Interviewer: The target is an archaeal precorrin-2 dehydrogenase: MLPLFVELGGKRAAVFGAGPVGVRKANYLVQEAEVAAIALDFAEGLDPRVRRVMADARQSMDVWMEWADLVVAATDDIELNALLAAEASKRGRPFNRADAPSTFLIPSVVSREGYTVAISTLGRSPAMSRFLRLKLESDLDGRYDLMVRLQEELRDAARGTMSSQGERERYLRSILEDREVWELLEDDYGRARELALSRMVG

The starting nanobody, numbered sequentially along its chain, is: EVKLVESGGGLVQPGGSLRLSCAASGSVSNIYGMGWYRQTPGKQRDLVADININRKIRYGDSVKGRFTISRDNTKNTVYLQMNSLKPEDTAVYYCYGNEQQGPVYWGQGTQVTVSS

This is the structural model for those sequences.
Amino acid sequence: MLPLFVELGGKRAAVFGAGPVGVRKANYLVQEAEVAAIALDFAEGLDPRVRRVMADARQSMDVWMEWADLVVAATDDIELNALLAAEASKRGRPFNRADAPSTFLIPSVVSREGYTVAISTLGRSPAMSRFLRLKLESDLDGRYDLMVRLQEELRDAARGTMSSQGERERYLRSILEDREVWELLEDDYGRARELALSRMVG
Amino acid sequence: EVKLVESGGGLVQPGGSLRLSCAASGSVSNIYGMGWYRQTPGKQRDLVADININRKIRYGDSVKGRFTISRDNTKNTVYLQMNSLKPEDTAVYYCYGNEQQGPVYWGQGTQVTVSS
């Protein structure tokens, strides 16, 4: 299984089941996709952007699988989840299933303004995935977003003063290794930027 | 667990302005989207505006062009600038936050009243 970042804008996801697991997966997908959650009951915390479809999954699955680009089988019924996965597979729909192998996985993520880190143990240890996420959330403080922003600005400036791609790449990397620049980022971004620009020999 | 605290509501005349703010505290590292819903008595909560961590914005149709949402990721705070207010904007405004892979959270609400 290869990690990919994919655009879900314009895509449709059918989430069968709306217990705590179904709610978490629907809430994640609805950030970019159009999501319908199909269930007889809905747990608290479901995102208001998720379309609530109060229906029996067995009776309605054909309709929603025809509508969907992605399928999530998140009911508390193992046999129903297997049926949902089989029907999705017949239609060539990617499916996610909590209780057995899936054709796509929803990773643990650290999302920031300027970057995203996706973490998966490929189902081997959900506890390790959570542990790694929390560790990275702690280690990747606010300076990392600021450095992404600074690197974009410096890249633009370097294109105006350095003709060689190799020189620009070495310069940008040198700023990532510059302790003084890192220490200024949160306290005085403007001064961090001035310092970084002063190291450009162009 | 995330706690959301709204401020800035009140009474204003038609055509006036208000600025709402909402600060998130607690386990804020998982907050992805923040925004505002509003509710009048006997009706469901309607989207006013939301903004995710990468600043993608959505507005409800009735407020486009009059309201502006913004976000300070360093303070985990979302702001709603409400201009050209109408009596129809009278409602309880709820701050809203979502976790990327978890539940949504609601504030306690702040009353906005637009009347002469």

All structures and binding changes here are computed predictions, unconfirmed by measurement.

What happens with D50F/I53L in the binder's CDR2?

Designer: D50 only grazes target R49, while I53 rests against target S111 and R112. The pair is expected to reduce affinity, so the starting sequence remains the working design. F50 and L53 touch much the same residues as before, leaving the decline unexplained.

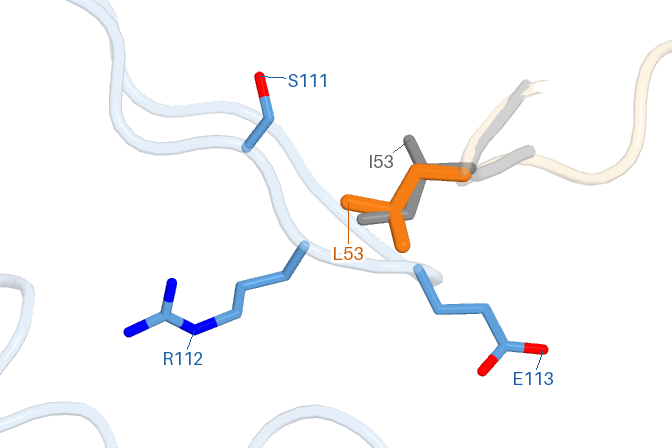
I53L is shown near target S111, R112 and E113, with the old side chain gray, the new one orange and target residues blue. Throughout, dashed lines are the polar contacts of just the one model drawn; a bond that most other predictions lack is treated as absent in the text.

Interviewer: What about Q100F/G102W in CDR3?

Designer: Q100 lies against target Y28 and V109 and hydrogen-bonds to target S111, and the G102 backbone bonds to target N27. The predicted effect is strongly negative, and the mutant is dropped. It has no reliable modelled placement on the target. Two large aromatics may crowd this loop, though either could be responsible.

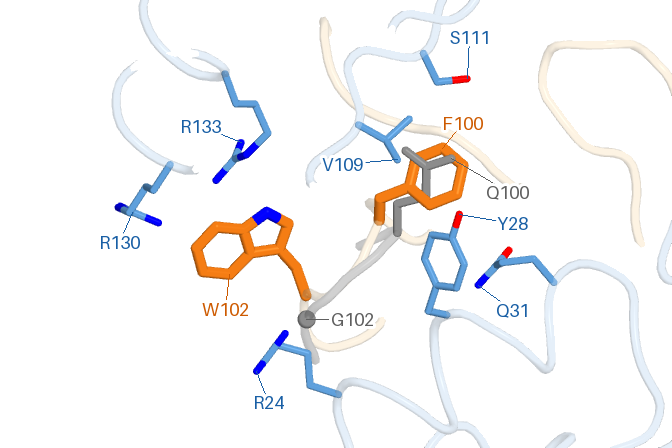
Q100F/G102W is shown with target R24, Y28, Q31, V109 and S111.

Interviewer: And S29T in CDR1?

Designer: S29 makes no lasting contact with the target. Predicted affinity is about the same, so serine stays. Threonine just brushes target R112, probably too lightly to matter.

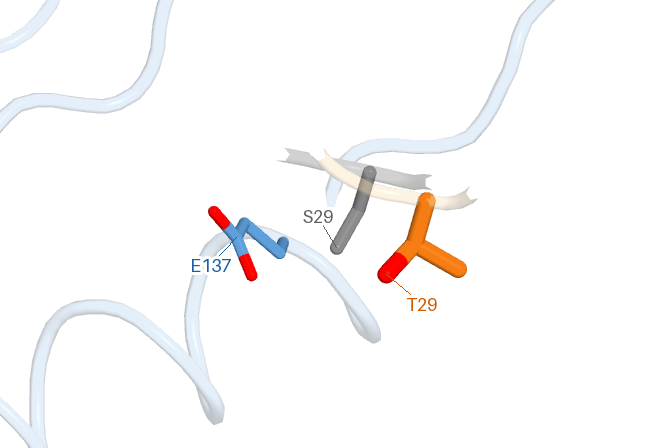
S29T is shown with target E137.

Interviewer: How does G102K/V104L fare?

Designer: G102 has its backbone bond to target N27. V104 sits against target G45 and D47, with a backbone-to-backbone hydrogen bond to that glycine. This mutant is expected to reduce affinity and is set aside. Both bonds disappear: K102 scarcely reaches N27, and L104 lies on target D47 and P48. Binder Y96 also loses its bond to D47. New contacts elsewhere apparently fail to compensate, and the two replacements' effects cannot be separated.

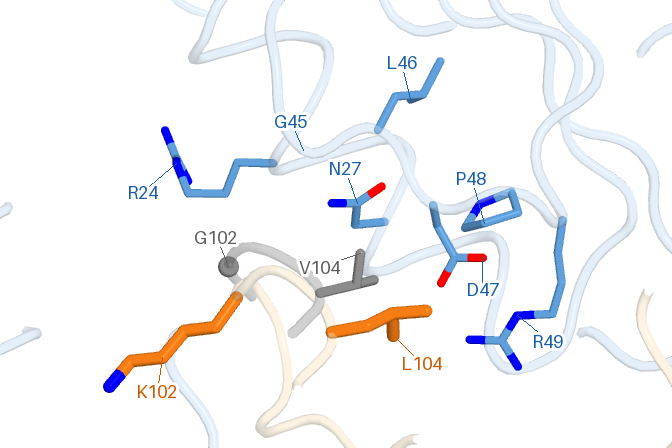
G102K/V104L is shown with target N27, G45, D47 and P48.

Interviewer: What does Q101I do in the same loop?

Designer: Q101 nestles against target Y28 and V109 and hydrogen-bonds to the target backbone at P107 and V109. A large reduction in affinity is predicted, so glutamine stays. No dependable bound arrangement emerges. Isoleucine's side chain cannot form hydrogen bonds, so it would plausibly leave that backbone without a partner.

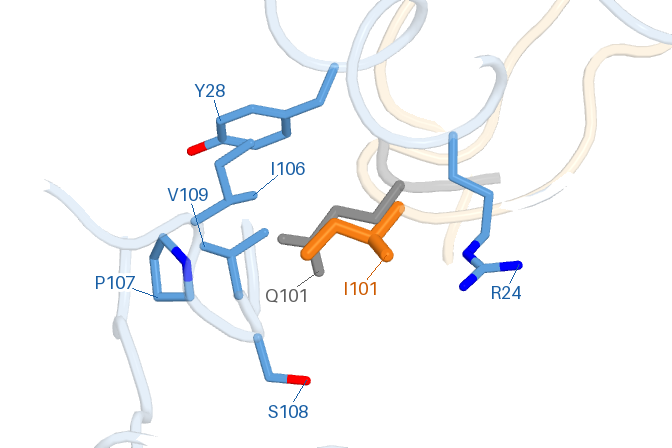
Q101I is shown with target Y28, P107, S108 and V109.

Interviewer: What about E99D, also in CDR3?

Designer: E99 has only a glancing contact with target Q31. The replacement is expected to enhance affinity, and it enters the working design. D99 itself holds no steady contact, but binder Q100 gains a backbone-to-backbone bond with target Y28, and binder P103 settles against target G45. The shorter side chain may help indirectly, through how the loop sits.

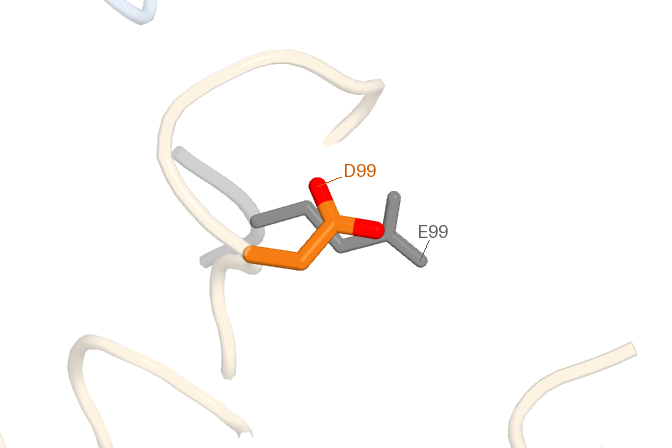
E99D is shown with no target residue close enough to draw.

Interviewer: And N54Y in CDR2?

Designer: N54 skims target E113. The predicted effect is neutral, and asparagine is retained. Tyrosine leans on E113 and hydrogen-bonds to target T116, while binder I53 also meets E113. The contacts do not explain why these additions bring no benefit.

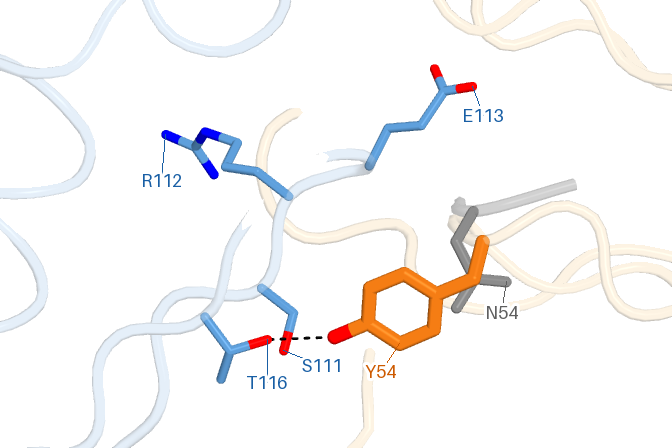
N54Y is shown with target S111, R112, E113 and T116.

Interviewer: What happens with Q101D?

Designer: In the working design, Q101 touches target Y28, S108 and V109 and bonds to the target backbone at P107 and V109. Aspartate is expected to reduce affinity sharply and is not kept. D101 gives up those contacts and rests against target R24. It is shorter than glutamine, and its charged carboxylate cannot donate hydrogen bonds. Together with the isoleucine result, this suggests the site favors glutamine's reach and neutral amide.

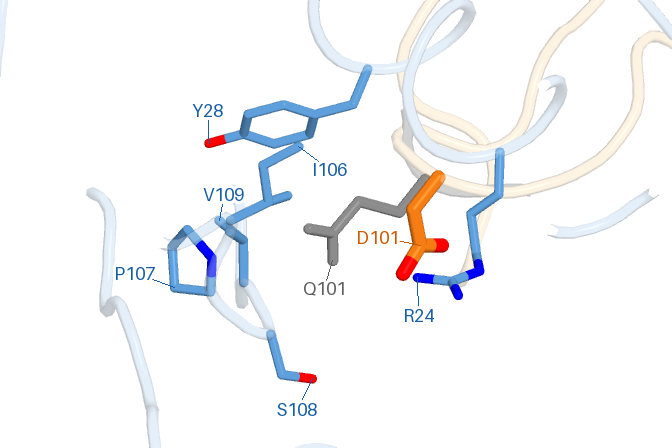
Q101D is shown with target R24, Y28, P107, S108 and V109.

Interviewer: How about P103Y, further along CDR3?

Designer: P103 lies against target G45. Here the predicted effect is positive, and P103Y joins E99D in the working design. Tyrosine contacts target R24, and aromatic rings often pair well with arginine's flat, charged end. Binder Y32 gains a hydrogen bond to target E32, and the D99 backbone gains one to target Q31, although contacts with target Y28 and S111 are lost. The benefit may come from the ring, from releasing proline's backbone constraint, or both.

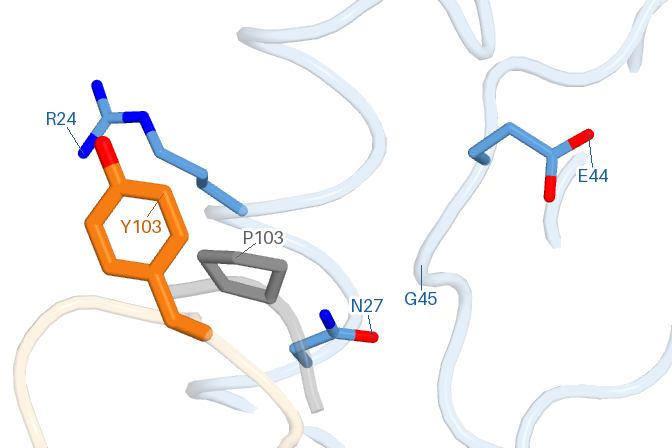
P103Y is shown with target R24, N27, E44 and G45.

Interviewer: What does G33T/Q100N do?

Designer: G33, in CDR1, bonds through its backbone to target Q31, and Q100 now rests on target V109 and S111. Together the replacements are expected to enhance affinity, and both are carried forward. T33 keeps the backbone bond and adds a side-chain bond to Q31. N100 stays against V109 and hydrogen-bonds to S111. Binder V28, I53 and N98 also gain contact with target E137, S111 and N27, respectively. Small polar groups seem to suit this polar surface, but neither replacement can be credited alone.

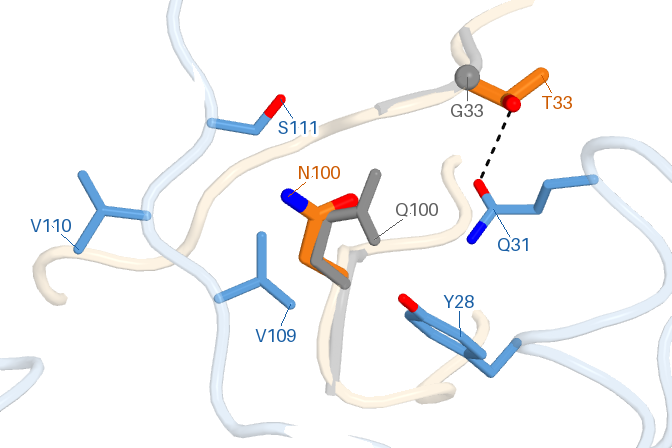
G33T/Q100N is shown with target Y28, Q31, V109 and S111.

Interviewer: And V104T?

Designer: V104 now sits against target N27 and D47. Little change in affinity is expected, so valine remains. Threonine keeps the D47 contact and bonds to the backbone of target G45, while binder T33 loses its backbone bond to target Q31, among other shifts. Its similarity in shape to valine may explain the tolerance.

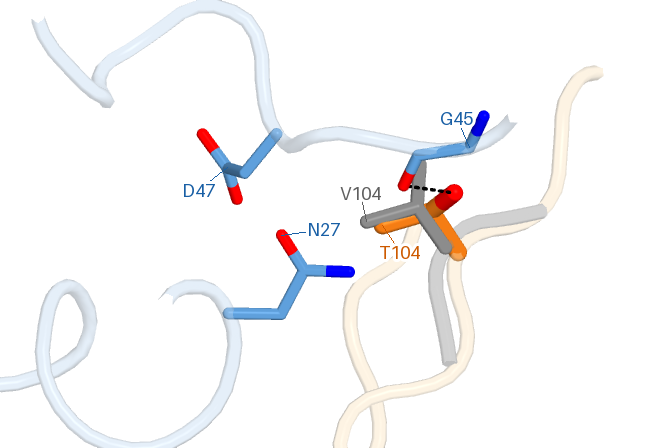
V104T is shown with target N27, G45 and D47.

Interviewer: What about Y32H/G102S, spanning CDR1 and CDR3?

Designer: Y32 lies across target Q31 and E32 and hydrogen-bonds to the latter, and the G102 backbone bonds to target N27. The predicted effect is negative, so neither is adopted. H32 touches and bonds to Q31 but loses E32, and binder N52 loses its own bond to E32. S102 keeps the backbone bond and adds contact with target R24, N27 and Y28. Losing the hold on E32 is a plausible cause, though serine might also strain a turn suited to glycine.

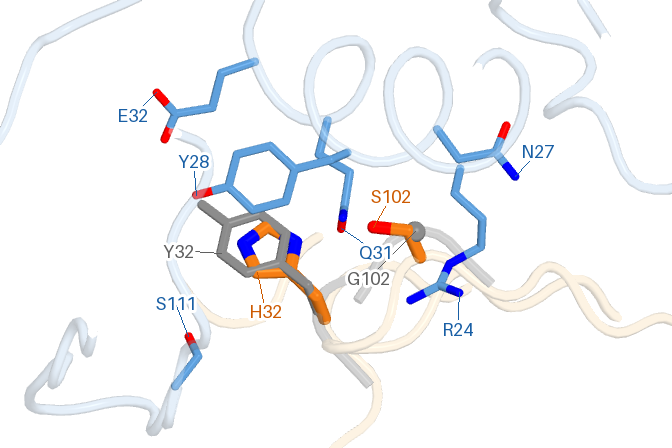
Y32H/G102S is shown with target R24, N27, Y28, Q31 and E32.

Interviewer: How does N98R in CDR3 fare?

Designer: N98 fits against target N27 and Q31, hydrogen-bonding to the N27 backbone, to Q31 and to target D47. Arginine is expected to reduce affinity greatly and is discarded. It forms a salt bridge with D47, but loses the bonds to N27 and Q31 and brings positive charge near target R49. Binder T33 and N52 each lose a bond too. One salt bridge seems a poor exchange for asparagine's compact network.

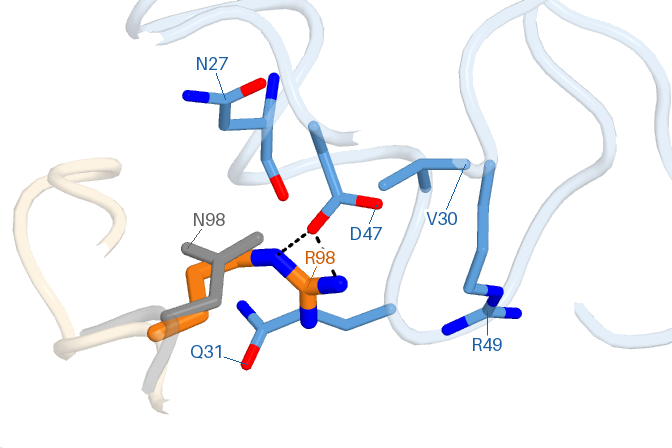
N98R is shown with target N27, Q31, D47 and R49.

Interviewer: What happens with N100D?

Designer: N100 touches target V109 and bonds to target S111. Predicted affinity holds about level, and asparagine stays. Aspartate bonds to both the side chain and backbone of S111, but sits near negatively charged target E137. Extra bonding and repulsion may cancel.

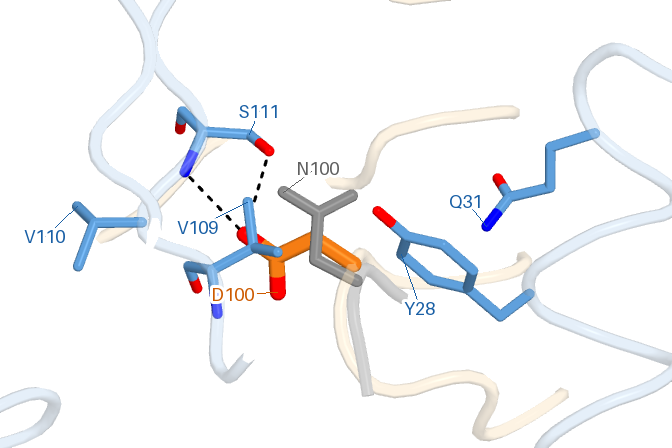
N100D is shown with target Y28, V109, V110 and S111.

Interviewer: And D99G?

Designer: D99 bonds to target Q31 through its backbone alone. The predicted effect is neutral, leaving the working design unchanged. Glycine makes the same bond, which suggests the side chain is dispensable here.

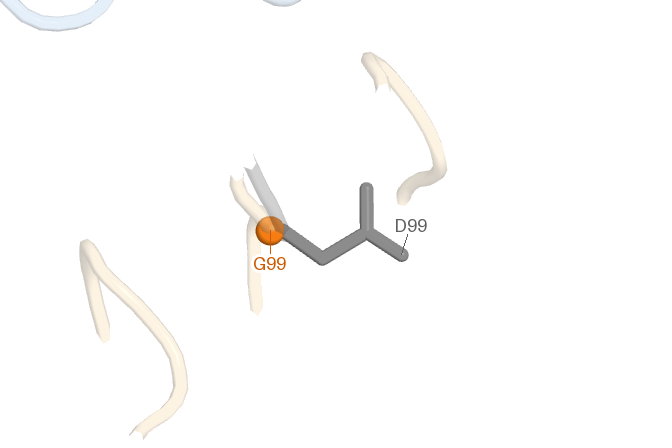
D99G is shown with no target residue near enough to include.

Interviewer: What about D99E, which restores the starting residue?

Designer: Again, D99 offers only its backbone bond to target Q31. No appreciable change in affinity is expected, and aspartate remains. Glutamate preserves the bond, and binder Q101 gains one to target S108. Aspartate's earlier advantage may depend on surroundings that have since changed.

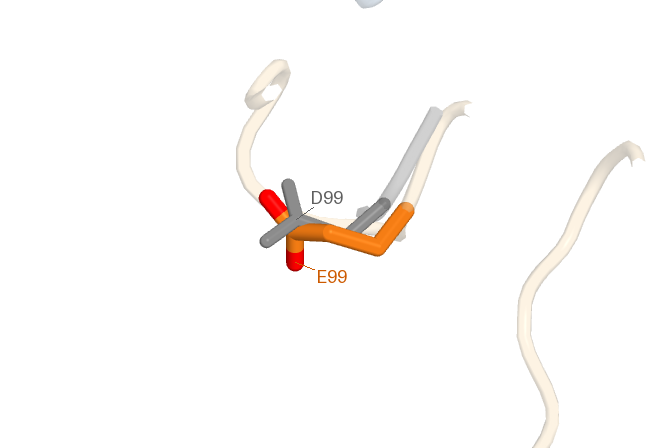
D99E is shown without target residues, as none lies close enough.

Interviewer: What does R55Y do in CDR2?

Designer: R55 forms a salt bridge with target E113. Affinity is predicted to stay much the same, so arginine is kept. Tyrosine lies against E113 and hydrogen-bonds to it, apparently a fair substitute for the charge pair.

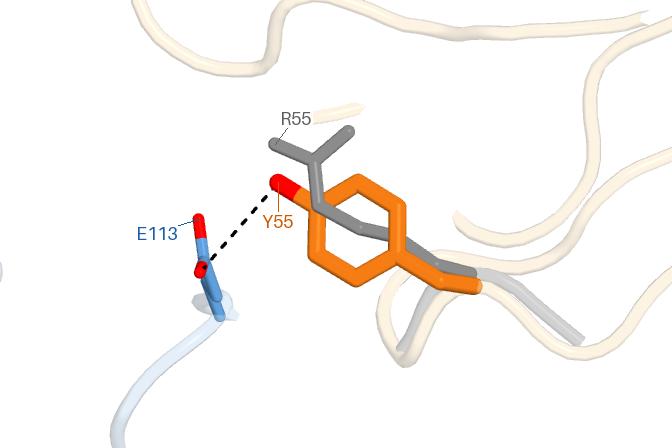
R55Y is shown with target E113.

Interviewer: And N100P?

Designer: N100 has its contact with target V109 and its bond to target S111. The predicted effect is neutral, and proline is not adopted. It fits against both residues without the hydrogen bond, so a compact fit may matter more here than that bond.

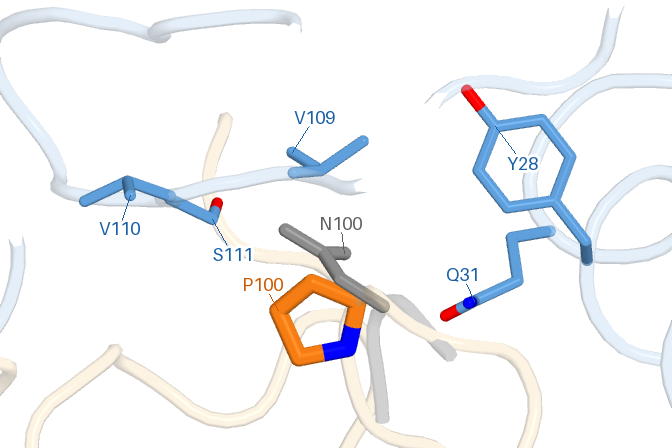
N100P is shown with target Y28, Q31, V109 and S111.

Interviewer: Which design comes out best overall?

Designer: The working design with G33T/E99D/Q100N/P103Y. These replacements together are expected to enhance affinity greatly over the start, and the interface is modelled with confidence. Its sequence is: EVKLVESGGGLVQPGGSLRLSCAASGSVSNIYTMGWYRQTPGKQRDLVADININRKIRYGDSVKGRFTISRDNTKNTVYLQMNSLKPEDTAVYYCYGNDNQGYVYWGQGTQVTVSS

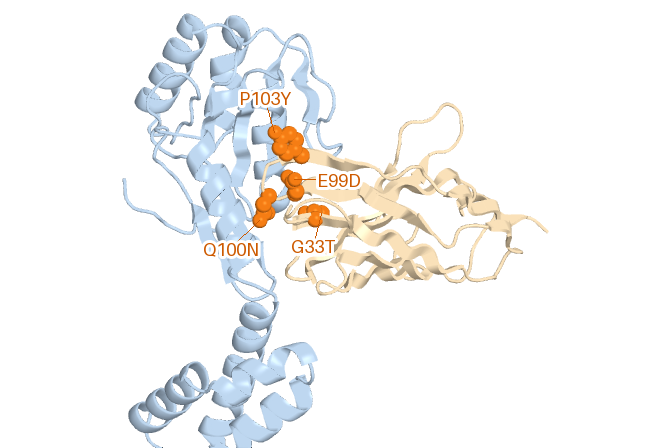
The whole final complex is shown with the target pale blue, the binder pale orange and side chains that differ from the start as orange spheres.

Interviewer: So what does this target want from a binder?

Designer: The predictions favor a closely fitted, largely polar CDR3. The clearest preferences are for neutral amides: asparagine at binder position 98, linking target N27, Q31 and D47, and glutamine at 101, reaching the target backbone at V109. They also favor tyrosine at 103 against target R24 and, as a pair, threonine at 33 bonding to target Q31 with asparagine at 100 beside target V109 and S111. Binder Y32 on target E32 and binder G102 on target N27 look worth keeping, though that evidence comes only from double mutants. Binder Y37, Y96 and W106 cover target D47 and P48, but no mutant probes them.

There is latitude elsewhere in the binder. Position 100 accepts compact aspartate or proline, 99 accepts glycine or glutamate in the final setting, 104 takes valine or threonine, and 55 can meet target E113 with arginine or tyrosine. The predictions argue against arginine at 98, isoleucine or aspartate at 101, and large aromatics at 100 and 102 together. Added contacts alone do not reliably enhance predicted affinity, especially when they cost existing hydrogen bonds at the center of the interface.